# Mutating a minibinder against a bacterial Mut7-C RNAse domain-containing protein

The target was a Mut7-C RNAse domain-containing protein from bacteria.

Target sequence: MGDIKFIADIMVGRLARYLRMAGMDVSYNNHYDDAHIIETAKAESRIVLTRDALMLERRDCKNNTVKYLFIKSSKLCEQLKQVKNELGLKLEPNLIRCIECNAYLENVAKSTLEDKVPPYVYRTQKFFMYCTVCKKYYWRGTHYSNIQKYFDKIRKEQNL

Starting binder sequence: MSRNRKLLALMQEFFDEYLYNFSEEERRLFEEIKRAVANMSTDEVERELERVRRRYARDGRSFTVVDIMFDALDFYREVYENQ

Predicted complex (target, then binder):
């Protein structure tokens, strides 16, 4: 399985965010229109993730120039299951990509962060990542643990 | 006391310990939504979050806070309503 890349329409932004949490390269911006999505998918060999059936009527989708996955459900859990199953992915959170802009995160020394993150986070977390584009510091706190449980639940329901 | 006490507490937890720190604008949005949904059923909360998300998406504004509140709602339903 090579590097699968995605581009997501606005209707599946939560899906895009969760795929980024699993380290996947997902192009997504709430300003993209359909033309931009299709052109970017062609130029960068991205699979289009969409719930918009009208997008699939475009020539590049109909003639298979652009690969796509039509996301059937409005529920995030079902969307993740569909992407995992149809593309044979192992989805595990790894916090290597910025969920806001898709850039790779960089490790950052905790010693430089005392006044950059909430005091409770600084006292309790050992490892920090940084997005140089968004200027945001990331850590593996309670929310990260909940994301892990969510992915684990999806995995277990597949193997019932 | 709020009818959604447990859900609101989850939303607060998800916001306070999110993966990164929020801006002042994002904090104000979180508090505004939290007040608006305090006495709604979970179905009503879901509809309100969809409405706000669509408005912010239409206006080209960030809706990460709304998505986080959706995450808390999904967690609440999985743990407390589907038991």

All structures and changes in binding described here were predicted by computation, not measured.

## Round 1: D67H

The predicted effect of D67H on binding, judged against the starting parent sequence, was a reduction. D67, in the binder's fourth helix, had rested against target R14. Histidine removed a negative charge beside that arginine, a plausible cost, but the variant could not be placed reliably on the target, so its contacts were unknown. The mutation was dropped.

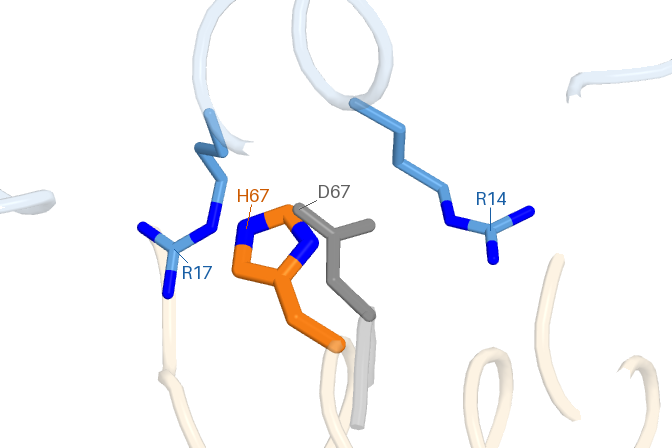
D67H beside target R14 and R17, with the old side chain in gray, the new one in orange and target residues in blue. Dashes in these pictures mark polar contacts in a single prediction; the description keeps to bonds found in a majority of the models.

## Round 2: L19I+T64S

Given L19I+T64S, the binder was expected to bind about as well as the parent sequence. In the first helix, isoleucine exchanged target L95 for H143 while keeping Y138, Y144 and the backbone hydrogen bond with W139. In the fourth, serine preserved threonine's hydrogen bond to target E100 but not its packing. These conservative changes left much of the chemistry intact, and the pair was not kept.

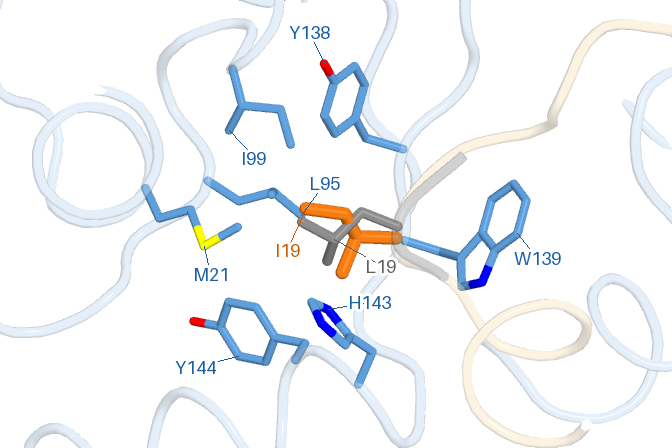
L19I among target L95, Y138, W139, H143 and Y144.

## Round 3: F14H

The modelled interaction of the F14H variant kept roughly the strength of the parent sequence. Binder F14, in the first helix, had touched target H143 and N146; the smaller histidine reached only H143. Elsewhere, binder F75 met target Y150, while binder D71 lost its salt bridge to target R17. Gains and losses may have cancelled, and the parent sequence stood.

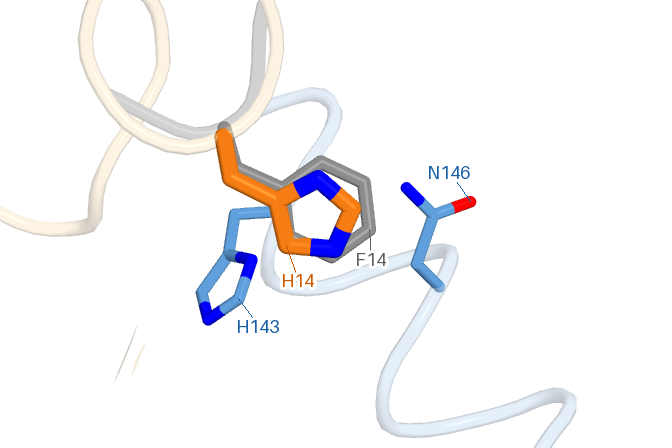
F14H next to target H143 and N146.

## Round 4: L19R

The computed effect of L19R on binding was neutral. Leucine had nestled against target L95, Y138 and Y144, whereas arginine only grazed K136, Y137 and Y138 and lost the backbone bond with W139. Binder Y18 gained a hydrogen bond to target E100, but other neighboring contacts disappeared. The contacts did not explain why these losses cost so little. Leucine was retained.

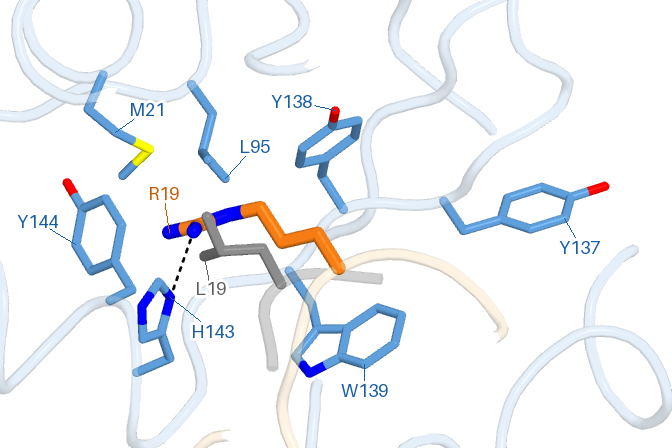
L19R with target L95, Y137, Y138, W139 and Y144.

## Round 5: A57W

With A57W, the binder was predicted to bind essentially no differently. Alanine in the third helix had touched target I10, and tryptophan did the same. The much larger side chain found no additional partner, which suggested that bulk had little to offer here. It was not adopted.

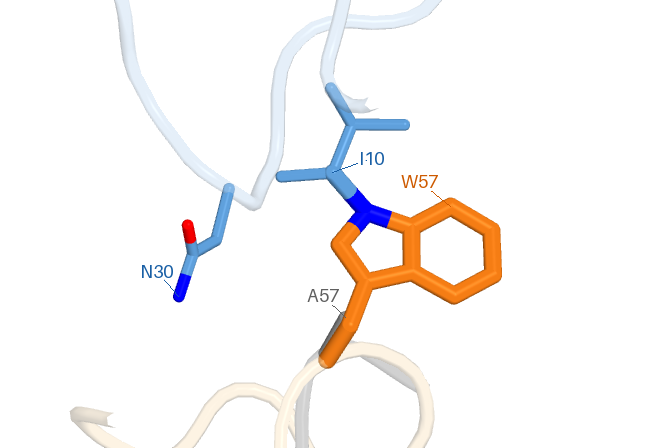
A57W near target I10 and N30.

## Round 6: F14L+T64S

The predicted interaction of the F14L+T64S variant gained strength over the parent sequence. Leucine kept phenylalanine's contact with target H143 and let go of N146. Serine gave up threonine's packing against target E100 but hydrogen-bonded to both E100 and R17 of the target.

Elsewhere, binder E17 gained hydrogen bonds to the backbone of target T142 and H143, and binder F75 met target Y150, although binder D71 lost its salt bridge to target R17. Smaller side chains may have let the helices settle more favorably. Neither mutation was tested alone, so the credit belonged to the pair, which entered the parent sequence.

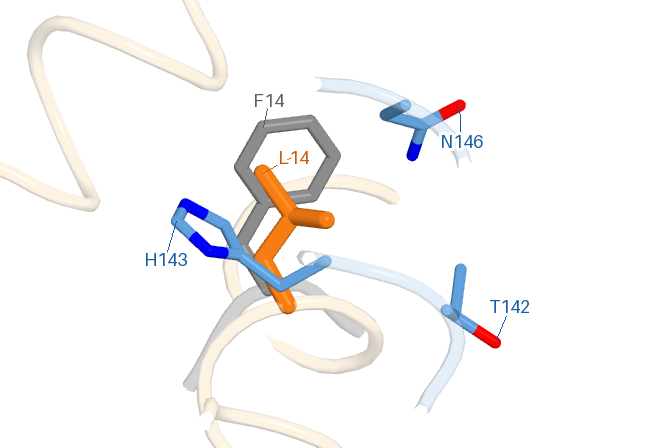
F14L beside target T142, H143 and N146.

## Round 7: L19I

Judged against the new parent sequence, the predicted effect of L19I was neutral. Isoleucine kept leucine's contacts with target Y138, W139 and Y144 and added I99 and H143, while binder N21 gained hydrogen bonds to target K136 and Y137. A richer set of contacts thus did not guarantee a better design. L19 stayed.

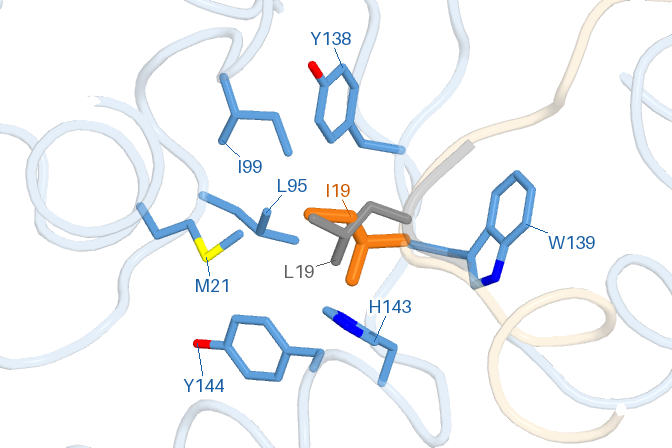
L19I surrounded by target I99, Y138, W139, H143 and Y144.

## Round 8: E17I+E78Q

Given E17I+E78Q, the binder was expected to bind worse. E17, in its first helix, had hydrogen-bonded with target Y120, T142 and H143; isoleucine, whose side chain cannot form such bonds, merely brushed that region. In the fourth helix, glutamine lost the salt bridge from binder E78 to target K153. Either loss could have accounted for the result, and both glutamates were retained.

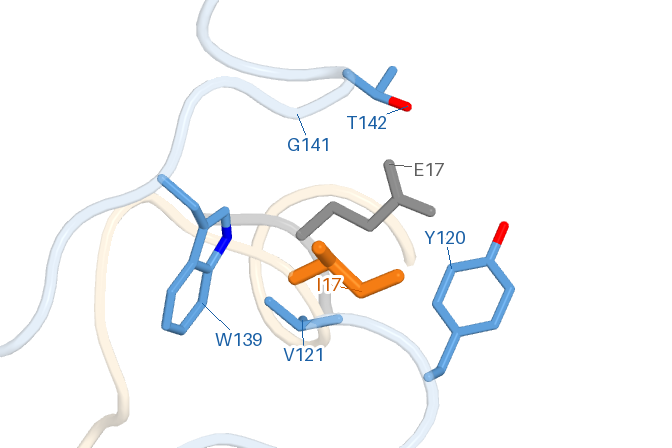
E17I near target Y120, V121, W139, G141 and T142.

## Round 9: F75L

The F75L variant's computed interaction held about the same strength as that of the parent sequence. Binder F75, in the fourth helix, had lain against target N146 and Y150, while leucine scarcely reached N146. A new contact between binder F63 and target Y28 may have compensated, or the ring may have contributed little in this arrangement. The mutation was set aside.

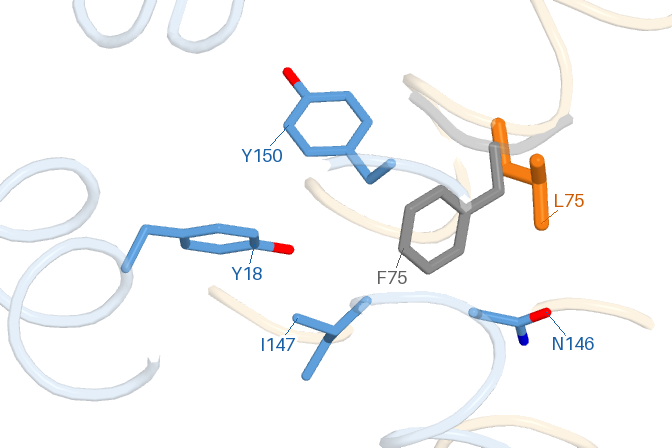
F75L with target Y18, N146, I147 and Y150.

## Round 10: R61Y

The effect of R61Y on modelled binding was neutral. This binder loop residue hydrogen-bonded to target N30 through its backbone both before and after the mutation. A backbone contact can survive a very different side chain, which probably explained the tolerance. The parent sequence was unchanged.

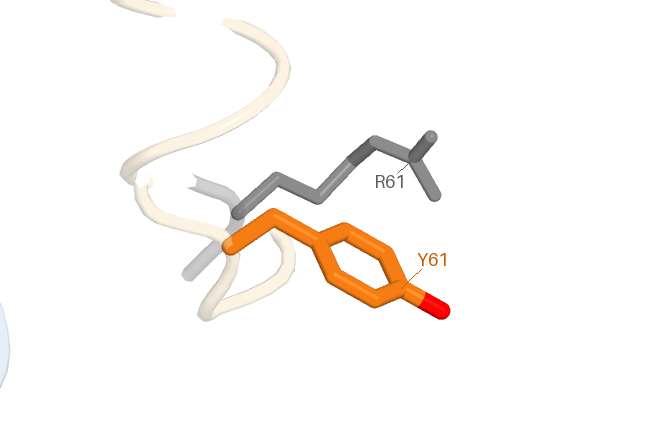
R61Y, with no target residue close enough to be drawn.

## Round 11: E17F+E46R

With E17F+E46R, the binder was predicted to bind far worse. Phenylalanine removed the carboxylate from binder E17's hydrogen-bond network around target T142. In the third helix, binder E46 had formed a salt bridge with target K75, and arginine reversed its charge. Both changes looked unfavorable, but no trustworthy structure emerged and their costs could not be separated. The pair was discarded.

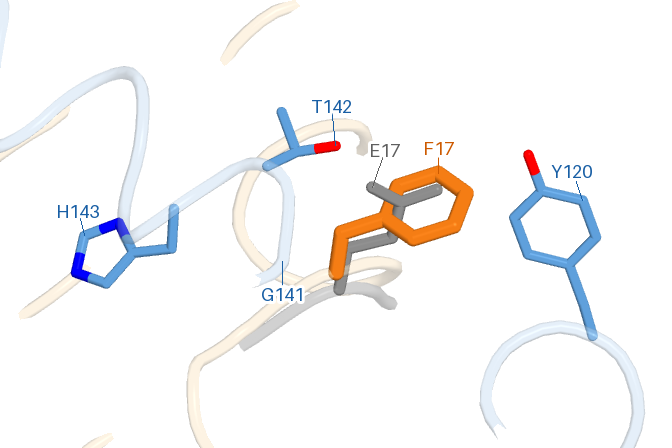
E17F beside target Y120, G141, T142 and H143.

## Round 12: E17H+G60Q

The predicted interaction of the E17H+G60Q variant lost strength against the parent sequence. Histidine still leaned on target T142 but made none of glutamate's hydrogen bonds. In the binder loop, glutamine replaced glycine's backbone hydrogen bond to target H31 with simple packing. The decline fitted a need for glutamate at binder position 17, although losing glycine's flexibility could also have mattered. Neither mutation was kept.

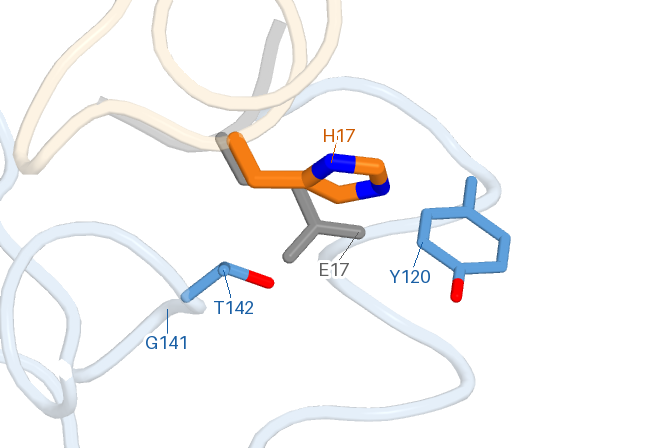
E17H next to target Y120, G141 and T142.

## Round 13: Y18E+Y20F

The computed effect of Y18E+Y20F on binding was a reduction. In the first helix, binder Y18 had covered target I99 and H143; glutamate hydrogen-bonded to H143 but lost that packing. Phenylalanine preserved binder Y20's packing against target I99, E100, K136 and Y138, yet lacked the hydroxyl that had bonded to E100. The missing ring, the missing hydroxyl or both may have been responsible. Both tyrosines stayed.

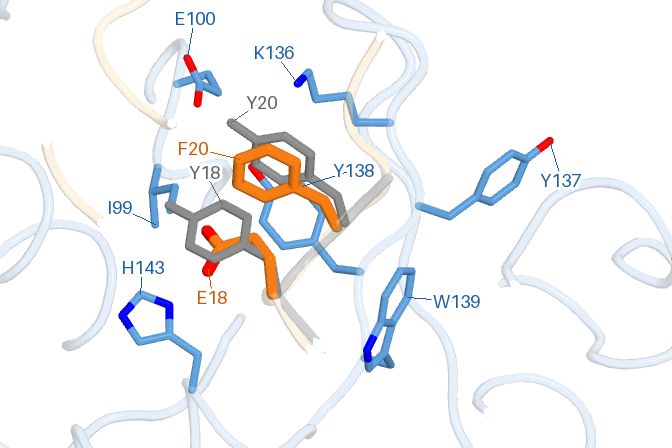
Y18E+Y20F among target I99, E100, K136, Y138, W139 and H143.

## Round 14: R77T

Given R77T, the binder was expected to bind far better. R77, in its fourth helix, had held a positive charge close to the similarly charged target K75. Threonine made no persistent contact with the target, so the benefit probably came from relieving repulsion.

The binder also shifted on the target. Its E17 gained packing against target W139 and G141 and a hydrogen bond to W139, while giving up packing against Y120 and the backbone-to-backbone bond with H143. This repositioning may have contributed too. R77T joined the parent sequence.

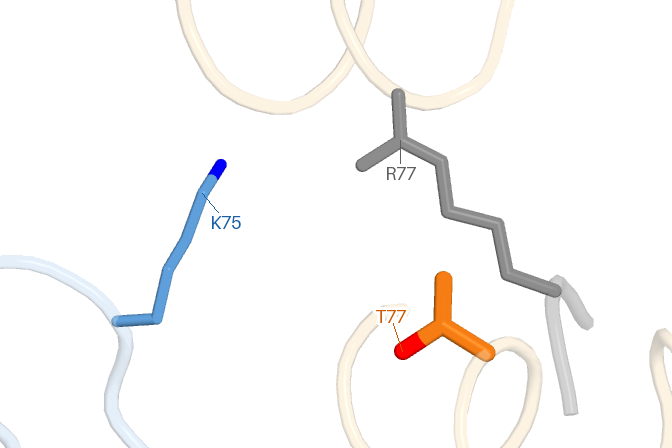
R77T near target K75.

## Round 15: F70M

The modelled interaction of the F70M variant lost a great deal of strength against the parent sequence. Binder F70, in the fourth helix, had pressed against target R14 and also hydrogen-bonded to it through the binder backbone. Methionine kept only the packing. The binder shifted, and its E17 lost hold of target W139. A flat aromatic ring suits arginine's charged group and may have steadied the whole arrangement in a way flexible methionine could not. F70 was retained.

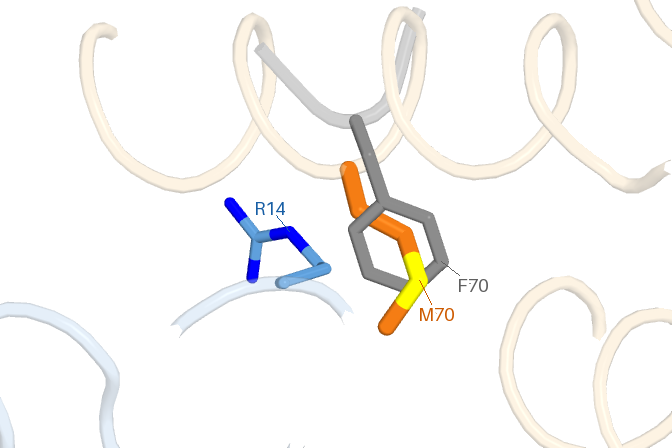
F70M beside target R14.

## The design carrying F14L+T64S+R77T

The best design overall combined F14L+T64S+R77T and was predicted to bind far better than the start, with a confidently modelled interface.

Final binder sequence: MSRNRKLLALMQELFDEYLYNFSEEERRLFEEIKRAVANMSTDEVERELERVRRRYARDGRSFSVVDIMFDALDFYTEVYENQ

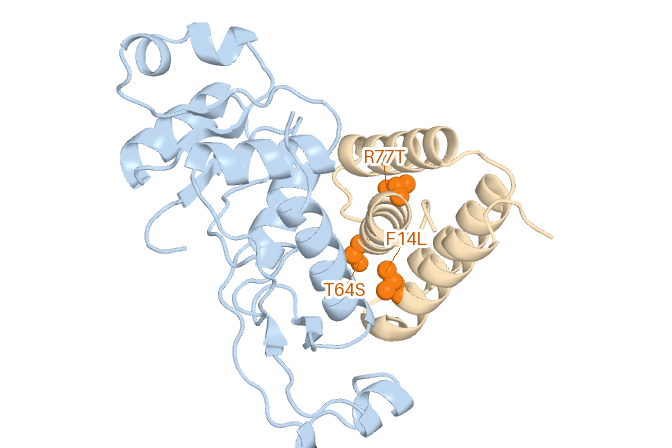
The whole final complex, with the target in pale blue, the binder in pale orange and the side chains changed by F14L+T64S+R77T as orange spheres.

## What this target wants from a binder

The predictions favored an interface carried by the binder's first and fourth helices. On the fourth, they favored an aromatic ring at position 70 against target R14, flanked by acids: binder D67, D71 and D74 formed salt bridges with the target's R14 and R17 patch. Binder F75 lay against target Y18, I147 and Y150, although leucine had been tolerated there before the binder shifted.

On the first helix, they favored glutamate at position 17, hydrogen-bonding to target W139, T142 and H143. Every variant that replaced it fared worse, though each carried a second mutation. The binder's Y18 and Y20 were likewise supported only as a pair, as were its L14 and S64. Binder positions 19, 57 and 61 accepted quite different side chains with little consequence.

The predictions argued against swapping binder F70 for methionine, removing the acid at binder position 67, or placing positive charge near target K75. At binder position 77, they strongly favored a small, neutral side chain over arginine, even though it made no lasting contact of its own.